# Building a minibinder onto an exposed phenylalanine loop of a flavodoxin-like domain

The most distinctive residue of this site is a phenylalanine that stands out from a loop on the target, a flavodoxin-like domain-containing protein from Actinomycetes. Domains of this fold commonly bind a flavin cofactor. All structures and outcomes below are computed, not measured, so experiments may disagree with them.

Target sequence: MRTVIVYESMFGNTEHVARAVAAGFESAGSVTAVLDVAAAGPGVLADCDVLVVGGPTHGFSMSRRSTRDSAVQQGAAPAHAPTGLREWLDGLDAAGKPHVAAAVFDTRIDKVRHLPGSAARRAVKRLRRRGLVMLDHPTSFYVTDLKGPLADGETERAHAWGRRLAEMAGATPSGVTS

Starting binder, 69 residues: SRSFSETLILTIDPDGSGTITVERRGRRRIVVRFPEKERNLVRIFANWFSRPDASNDDDDIEYIVRRRR

Here is the predicted structure of the unmutated complex.
């Protein structure tokens, strides 16, 4: 099984989650690549069985150029401002792409975890419109403040989620019924 | 005018502190409190609330910013 994880990260927290999810996939036998949106070219789906995408929640949705510029003013690297998960998904051409199984995650500030709306919820709709089959519900991982760090236990939860996704996508079946 | 299932209201006090309340079916509940020391975060949420295109993507939620004198 080949998995590609494409992420946007302004302060490193979403990257940390992406790498923990990847470790979960690898623990289930997947060959897994982890790519920033700026490095994920259109060819990433050619040999991909599972696509996982993730990004930070800016308010209630995926980032926009204006919200990424604001993040740069708060200390994010300027190189992150031109392109985010939204732009990467908008450039994804479903007409020429193989159908792959997909999953979506985001990061959110823990303090606002009960508010509706998230980057992952918005990204799911774009992936479904392209005909991708979703392996799981959009899943949020929480940061303690605007810049992080991740809340306690979130790295482990991301790893467990990655392992579960690999099992859903057709990892080794249980042998208990034989 | 428009019918929404929920309304989120960010209320900002003169000291820069704020609260987010959720209004559903005429009932209100406070979801988040931001003390004065978190006023930078309040400004960030106010900017996010003021973006009408973000609120119209996928949900039936209205976002309102109120500033107290």
């Amino acid at each position: 099984m080949r998995t590609v994880i494409v992420y946007e990260s302004m302060f490193g927290n979403t990257e940390h989650v992406a790498r923990a999810v990847a470790a979960g996939f690898e623990s289930a036998g997947s060959v897994t690549a982890v790519l920033d949106v700026a490095a994920a070219g259109p060819g990433v789906l050619a040999d991909c069985d599972v696509l996982v995408v993730g990004g930070p929640t800016h308010g209630f949705s995926m980032s926009r150029r204006s919200t990424r510029d604001s993040a740069v003013q708060q200390g994010a690297a300027p190189a992150h401002a031109p392109t985010g998960l939204r732009e990467w998904l908008d450039g994804l051409d479903a007409a020429g792409k193989p159908h792959v199984a997909a999953a979506v995650f985001d990061t959110r500030i823990d303090k606002v975890r009960h508010l509706p709306g998230s980057a992952a919820r918005r990204a799911v709709k774009r992936l479904r419109r392209r005909g991708l089959v979703m392996l799981d519900h959009p899943t949020s991982f929480y940061v303690t403040d605007l810049k992080g760090p991740l809340a306690d236990g979130e790295t482990e939860r991301a790893h467990a989620w990655g392992r579960r996704l690999a099992e859903m996508a057709g990892a080794t079946p249980s042998g208990v019924t034989s | 005018s428009r019918s929404f299932s929920e309304t989120l209201i960010l209320t900002i006090d003169p000291d820069g502190s704020g609260t987010i309340t959720v209004e559903r079916r005429g009932r209100r509940r406070i979801v988040v409190r931001f003390p004065e020391k978190e006023r930078n975060l309040v400004r960030i949420f106010a900017n996010w609330f003021s973006r009408p295109d973000a609120s119209n993507d996928d949900d039936d939620i209205e976002y309102i910013v109120r500033r107290r004198r």

The phenylalanine is the target's Phe60. Around it lie His58 and Gly59, the greasy residues Ile109, Leu115, Pro116 and Leu146, and several basic residues: Arg64, Arg86, Lys111, Arg122 and Arg126. The starting binder meets Phe60 with Leu8, Phe49 and Tyr63, sets Trp48 against His58 and Gly59, and turns acidic residues toward the basic ones. Each design below is compared with the running best at that point.

## Helix 1 and the loop after it

Shown here is the starting binder carrying lysine in place of Arg51, which is predicted to match the running best in binding the target. Arg51 sits in the loop after helix 1 and makes only slight contact with the target's Arg64 and Ser66; Lys51 makes no steady contact. Little was at stake, which probably explains the parity. The edit is not carried forward.

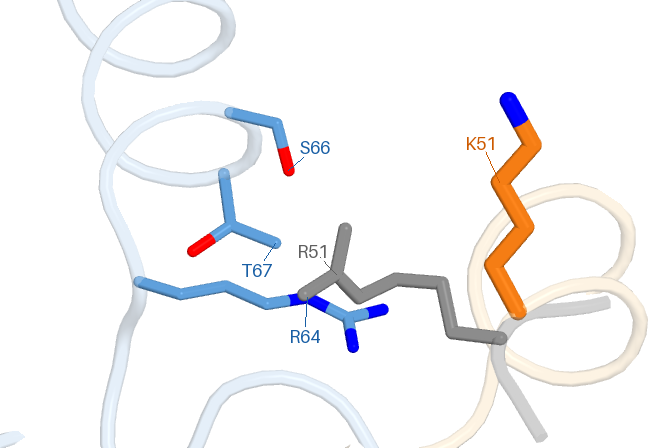
Lysine in place of Arg51, near the target's Arg64, Ser66 and Thr67; the old side chain is gray, the new one orange and the target's residues blue. Here and below, any dashes link polar atoms that lie close in one sampled model; the text goes by what most predictions agree on, which may be fewer bonds.

Logged next: proline in place of Trp48, on helix 1. Predicted affinity for the target: improved, so this becomes the running best. Trp48 rests against His58 and Gly59, while Pro48 touches nothing. The binder shifts its pose, and other contacts are both won and lost: Ile30 reaches His114, but Phe45 leaves Ile109. These contacts do not clearly explain the gain.

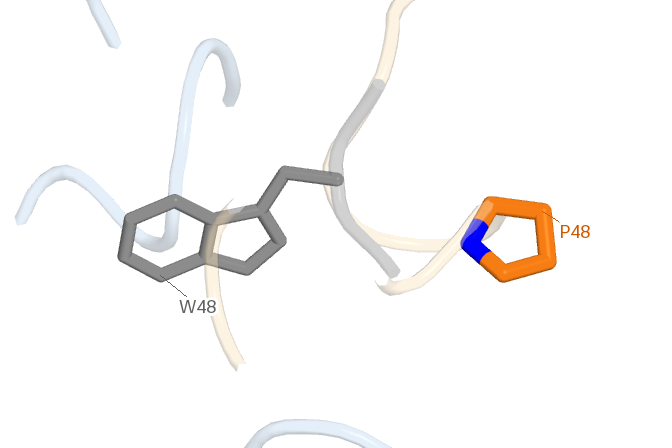
Proline in place of Trp48, with the old binder laid onto the new pose and no target residue close enough to be drawn.

## Strand 1 and the target's Arg122

Predicted binding is what is examined for a triple edit, aspartate in place of Glu6, tyrosine in place of Leu8 and tryptophan in place of Pro48, and the result is a large gain over the running best. It is carried forward. Glu6 and Pro48 had no steady contact. Now Asp6 forms a salt bridge with Arg122, and Tyr8 keeps Leu8's contact with Phe60 while its side chain hydrogen-bonds to Arg122 and to the backbone of Pro116. Trp48 covers His58, Gly59, Thr67, Ile109 and Leu146. Greasy cover and new polar bonds probably both help, but the edits cannot be ranked.

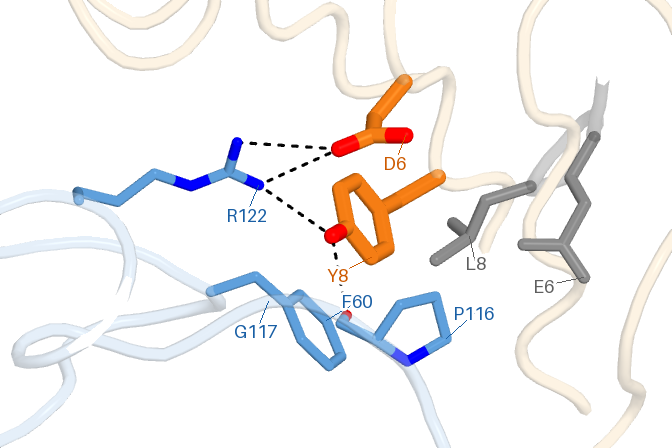
Tyrosine in place of Leu8 and aspartate in place of Glu6, near the target's Phe60, Pro116, Gly117 and Arg122.

Tried: phenylalanine in place of Asp6. Binding to the target holds steady, per model, and the running best stays. Phe6 gives up the salt bridge with Arg122 and lies against Pro116 instead. Tyr8 also loses its hydrogen bond to Arg122, while Asp58 and Asp60 form salt bridges with that arginine. The Asp6 salt bridge may contribute little, as exposed charge pairs often do.

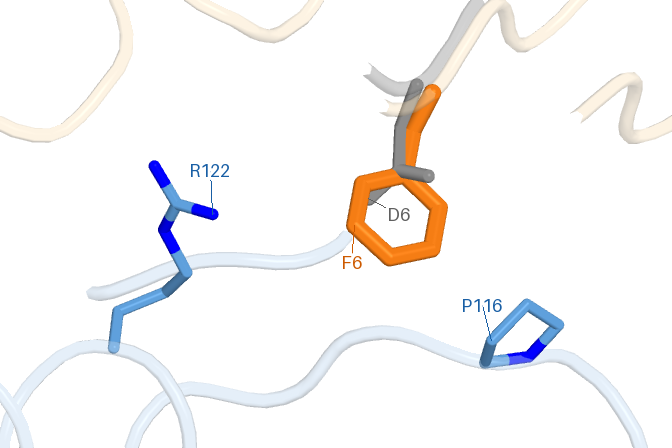
Phenylalanine in place of Asp6, near the target's Pro116 and Arg122.

## Strands 3 and 4, around Lys111 and Phe60

Against the running best, glutamate in place of Val32 together with glycine in place of Asn40 is predicted to leave binding about the same, so neither edit is kept. Val32, on strand 3, touches Lys111 and Leu115; Glu32 keeps both contacts and adds a salt bridge with Lys111. Residue 40 has no steady contact either way. The binder's Glu38 already pairs with Lys111, so a second acid may add little.

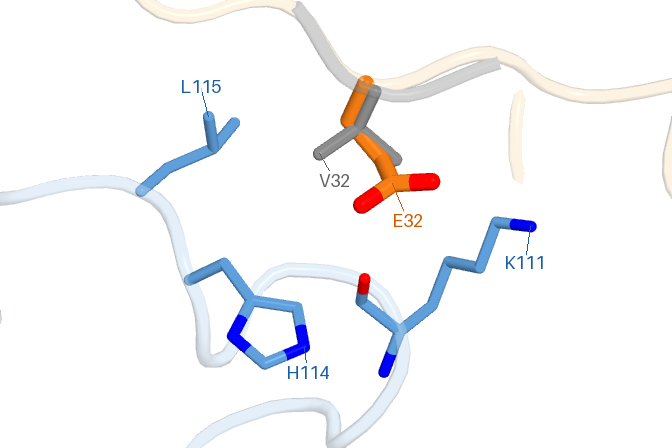
Glutamate in place of Val32, near the target's Lys111, His114 and Leu115.

According to the prediction, threonine in place of Tyr63, on strand 4, makes the binder far worse at holding the target. The edit is dropped. The side chain of Tyr63 hydrogen-bonds to the backbone of Phe60; Thr63 makes no steady contact, and Ile20 also loses its hold on Phe60. Threonine is probably too short to replace the tyrosine here.

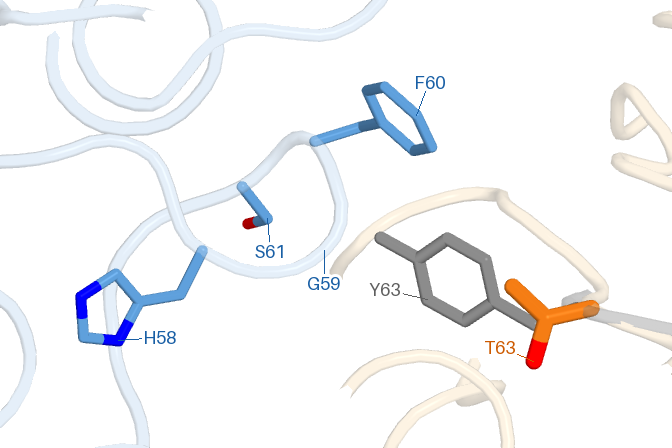
Threonine in place of Tyr63, near the target's His58, Gly59, Phe60 and Ser61.

Shown here is the running best carrying methionine in place of Ile44, leucine in place of Asp59 and phenylalanine in place of Tyr63, a set predicted to bind far more weakly than the running best, which therefore stands. Met44 extends the contact with Leu146 to Ser70 and Gln74. Leu59 loses a hydrogen bond to Ser61 and salt bridges with Arg64, Arg86 and Arg126, touching Pro116 and Arg122 instead. Phe63 rests on Phe60 but cannot make tyrosine's hydrogen bond. The lost polar contacts probably matter, though the pose also shifts and no single edit can be blamed.

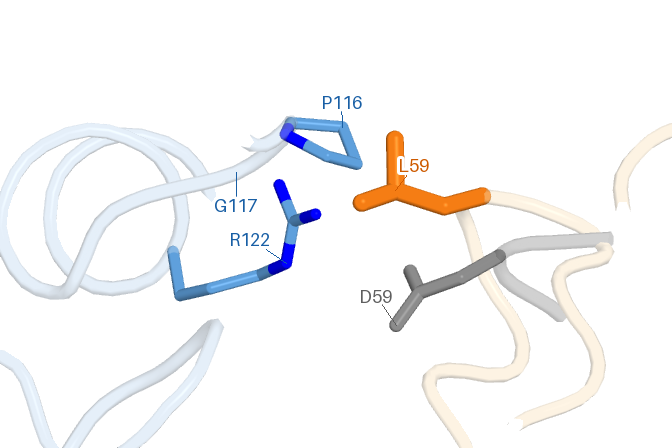
Leucine in place of Asp59, near the target's Pro116, Gly117 and Arg122, with the old binder laid onto the new pose.

## Helix 1 over the His58 loop

Logged: glutamine in place of Trp48. Predicted affinity for the target: worsened, and the running best keeps its tryptophan. Gln48 still touches His58 and Thr67, and its side chain hydrogen-bonds to the backbone of Gly59, but contact with Ile109 and Leu146 is gone. A smaller, polar side chain probably covers this greasy patch less well.

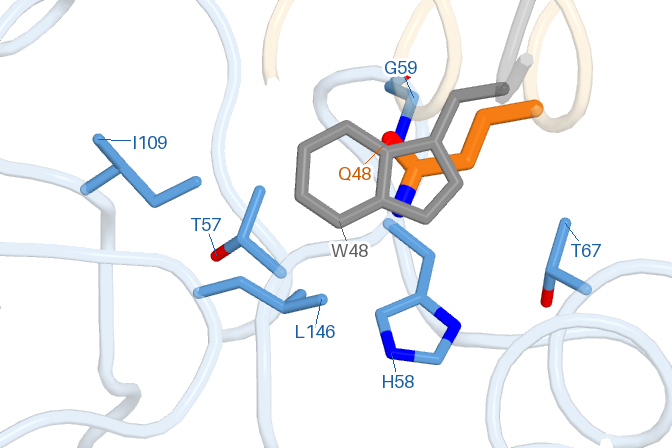
Glutamine in place of Trp48, near the target's Thr57, His58, Gly59, Thr67, Ile109 and Leu146.

Predicted binding is examined next for leucine in place of Asn40, and the result is a large loss relative to the running best, which is retained. Neither side chain has a steady contact of its own. Elsewhere, Leu41 leaves Lys111, and Asp6 and Tyr8 let go of Arg122 while Asp57 pairs with Arg126. Those two losses at Arg122 also accompany Phe6, at no predicted cost, so the contacts do not explain this result.

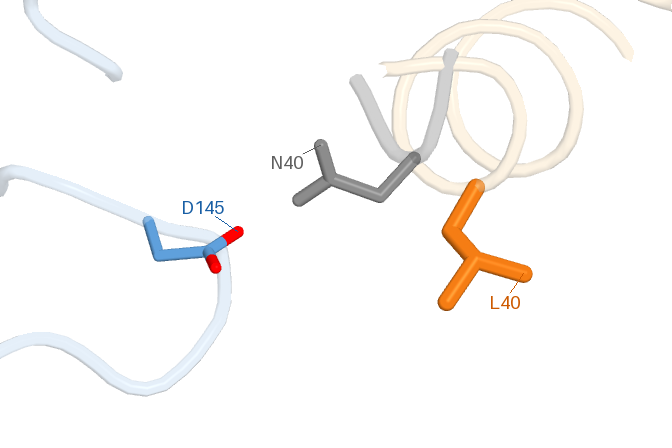
Leucine in place of Asn40, near the target's Asp145.

## Strand 2 against Pro116

Tried: phenylalanine in place of Val22, on strand 2, with leucine in place of Arg51. Binding to the target rises, per model, and both edits join the running best. Val22 touches Leu115 and Pro116; Phe22 concentrates on Pro116. Leu51 keeps Arg51's contacts with Ser66 and Thr67. A broad aromatic ring against a proline is a plausible source of the gain, but the two edits are not separated.

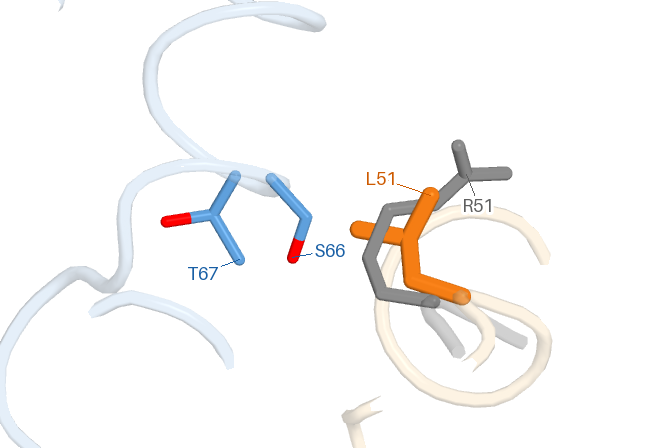
Leucine in place of Arg51, near the target's Ser66 and Thr67.

Against the running best, arginine in place of Phe22 is predicted to leave a far poorer binder, so Phe22 stays. Arg22 makes no steady contact, and the pose shifts. Tyr8 moves from Phe60 to Leu115 and Pro116, losing its hydrogen bond to the backbone of Pro116. A charged side chain probably suits this greasy patch badly, particularly with basic residues nearby.

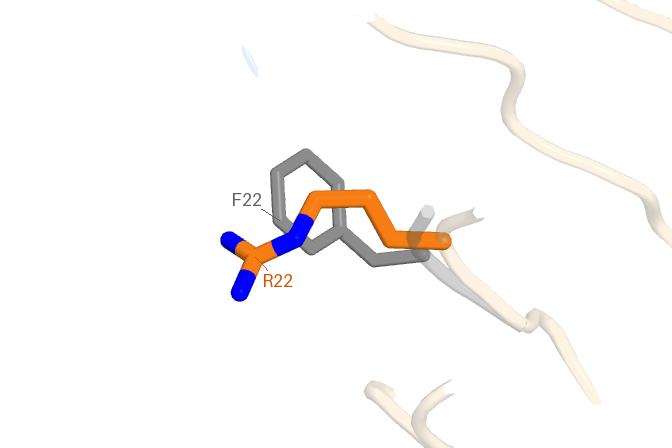
Arginine in place of Phe22, with the old binder laid onto the new pose and no target residue close enough to be drawn.

## Acidic side chains facing the arginines

According to the prediction, serine in place of Asp6 and glycine in place of Asp53 together make the binder no better or worse at holding the target, and the running best is unchanged. Ser6 loses the salt bridge with Arg122. Gly53 loses the salt bridge with Arg64 and a hydrogen bond to Ser66, though its backbone now bonds to Arg64 and that of Pro52 to Ser66. Water probably competes with exposed charge pairs, which would make them cheap to lose.

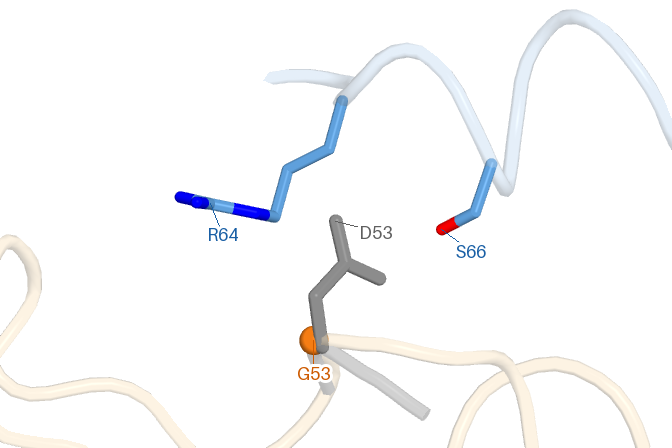
Glycine in place of Asp53, near the target's Arg64 and Ser66.

Shown here is the running best carrying tryptophan in place of Ile44, tyrosine in place of Trp48 and leucine in place of Asp59, which is predicted to underperform it; none of the three is kept. Trp44 adds Phe11 and Gln74 to the contact with Leu146. Tyr48 keeps His58 and Thr67 but loses Gly59, Ile109 and Leu146. Leu59 gives up its hydrogen bond to Ser61 and salt bridge with Arg86. The smaller ring at 48 may be part of the problem, but the edits are not separated.

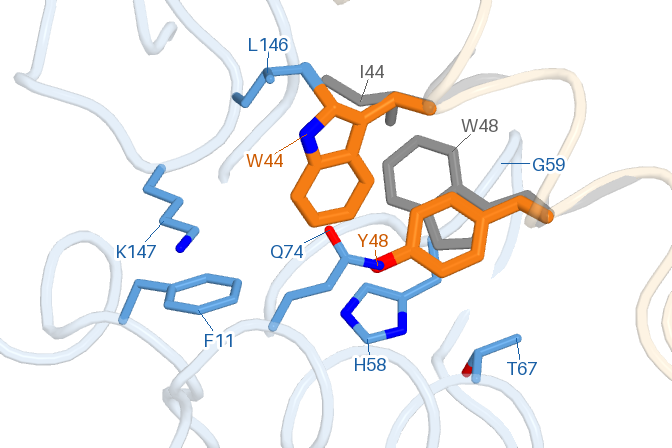
Tyrosine in place of Trp48 and tryptophan in place of Ile44, near the target's Phe11, His58, Gly59, Thr67, Gln74, Leu146 and Lys147.

Logged: methionine in place of Arg33, phenylalanine in place of Leu51 and glutamate in place of Asp58. Predicted affinity for the target: maintained, with nothing carried forward. Met33 keeps the backbone hydrogen bond to Lys111, and Phe51 adds Ser70 to Ser66 and Thr67. Glu58 keeps the salt bridges with Arg86 and Arg126 and gains one with Arg64, but sits close to the like-charged Asp90. The original contacts largely survive, which probably accounts for the parity.

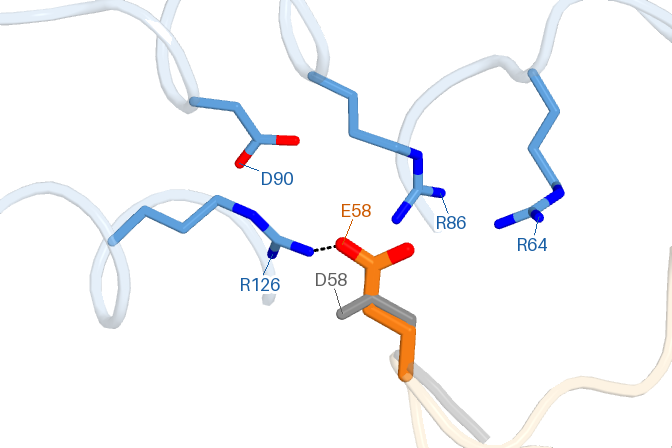
Glutamate in place of Asp58, near the target's Arg64, Arg86, Asp90 and Arg126.

## The aromatic face of helix 1

Predicted binding is examined for tryptophan in place of Phe45, glutamine in place of Trp48 and glutamine in place of Asn56, and the result is a loss relative to the running best, which stands. Trp45 keeps Phe45's contacts with Phe60, Ile109 and Val112. Gln56 nearly loses Arg64. Gln48 holds His58 and the backbone of Gly59 but gives up Thr67, Ile109 and Leu146. Weaker greasy cover at 48 is the likeliest factor, since glutamine there also loses alone.

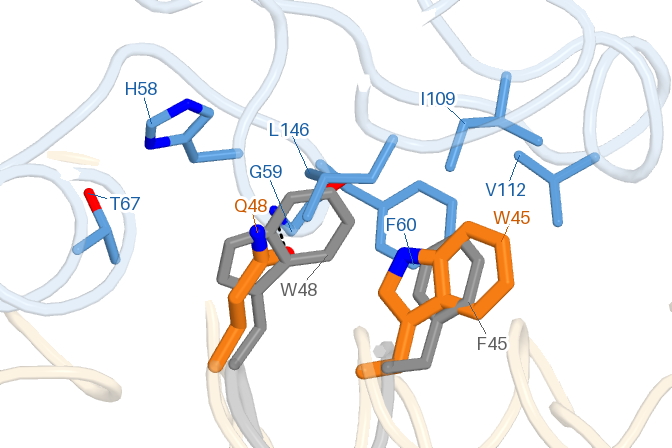
Glutamine in place of Trp48 and tryptophan in place of Phe45, near the target's His58, Gly59, Phe60, Thr67, Ile109, Val112 and Leu146.

Tried: alanine in place of Tyr8, leucine in place of Phe45 and proline in place of Asp59. Binding to the target drops sharply, per model, and the running best remains. All three new side chains lack steady contact, the pose shifts, and Ile20 leaves Phe60. Removing two aromatic side chains probably strips away much of the cover, though the share of each edit is unknown.

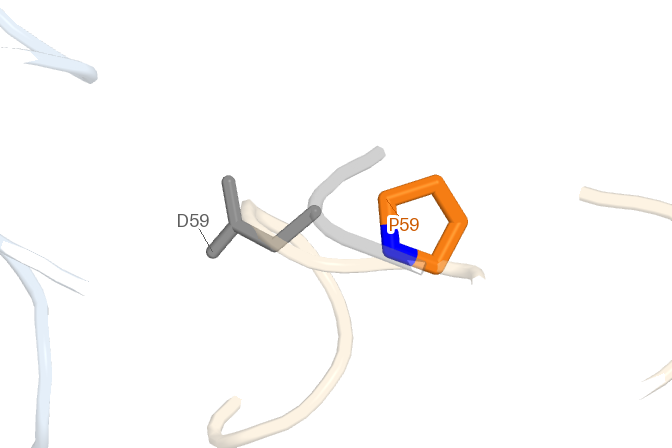
Proline in place of Asp59, with the old binder laid onto the new pose and no target residue close enough to be drawn.

## Residue 8 on strand 1

Against the running best, leucine in place of Tyr8 with threonine in place of Val32 is predicted to leave a far poorer binder, and neither edit is kept. Leu8 still touches Phe60 but has no hydrogen bond to Arg122 or to the backbone of Pro116. Thr32 keeps Lys111 and loses Leu115. Leucine's inability to hydrogen-bond is a likely factor, but this pair does not isolate it.

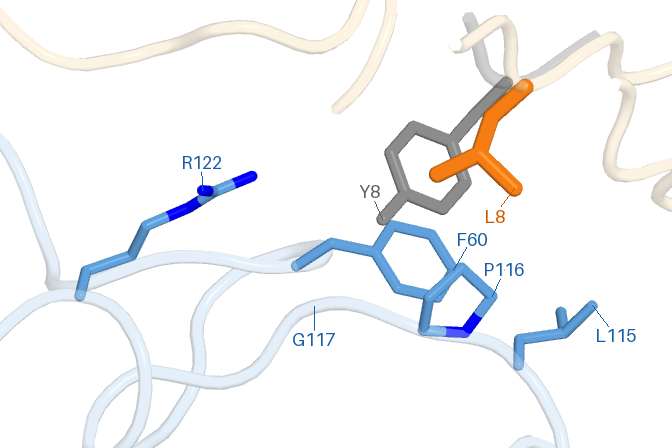
Leucine in place of Tyr8, near the target's Phe60, Leu115, Pro116, Gly117 and Arg122.

According to the prediction, leucine in place of Tyr8 on its own makes the binder far worse at holding the target, and Tyr8 stays. Leu8 touches Phe60 and Leu115, so greasy contact persists while both of tyrosine's hydrogen bonds vanish. The one to Arg122 is also lost with Phe6, at no predicted cost, so the bond to Pro116's backbone is probably the more valuable.

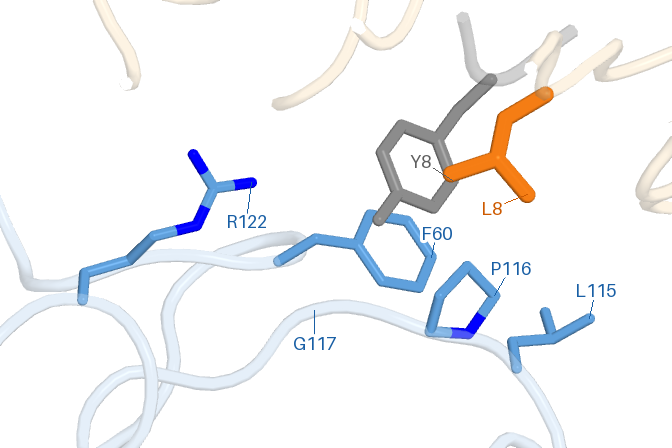
Leucine in place of Tyr8 as a single edit, near the target's Phe60, Leu115, Pro116, Gly117 and Arg122.

## The overall best

The overall best is the running best that combines Asp6, Tyr8, Phe22 and Leu51 with the original Trp48. It is predicted to bind far better than the start.

Final binder: SRSFSDTYILTIDPDGSGTITFERRGRRRIVVRFPEKERNLVRIFANWFSLPDASNDDDDIEYIVRRRR

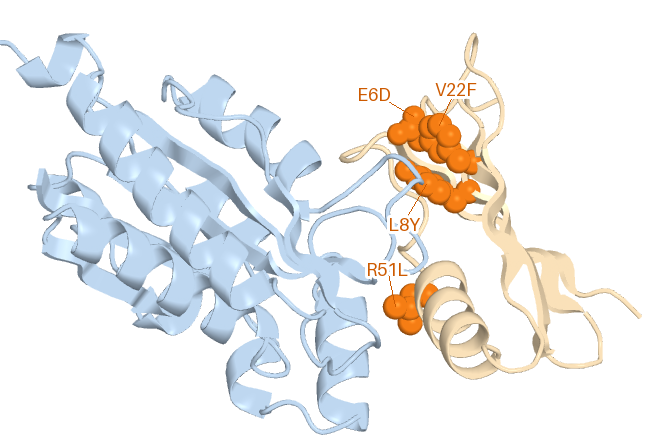
The whole final complex, with the target pale blue, the binder pale orange and the side chains that differ from the start shown as orange spheres.

## What this target wants from a binder

The predictions favor aromatic side chains around Phe60 and Pro116, some of them able to hydrogen-bond. Position 8 wants tyrosine: leucine alone costs a great deal. Position 63 also wants tyrosine; threonine fails badly alone, while phenylalanine fails only in company. Position 22 favors a greasy side chain and rejects arginine, though phenylalanine's advantage over valine was never isolated.

Position 48 favors tryptophan over His58, Gly59, Ile109 and Leu146 in the improved binder, yet proline was predicted better in the starting one, so this preference depends on context. Phe45 and Ile44 are best left alone, with doubt, because their replacements were tried only in groups. Asn40 should not become leucine, for reasons the contacts do not show.

The arginines invite acidic partners, but single salt bridges look expendable: position 6 tolerates phenylalanine, and serine there with glycine at 53 costs nothing predicted. Asp59 deserves more caution, since leucine and proline appear there only in losing groups. Position 51 looks permissive, as does a second acid near Lys111. Above all, avoid trading the aromatic cover or Tyr8's bond to the Pro116 backbone for extra charge.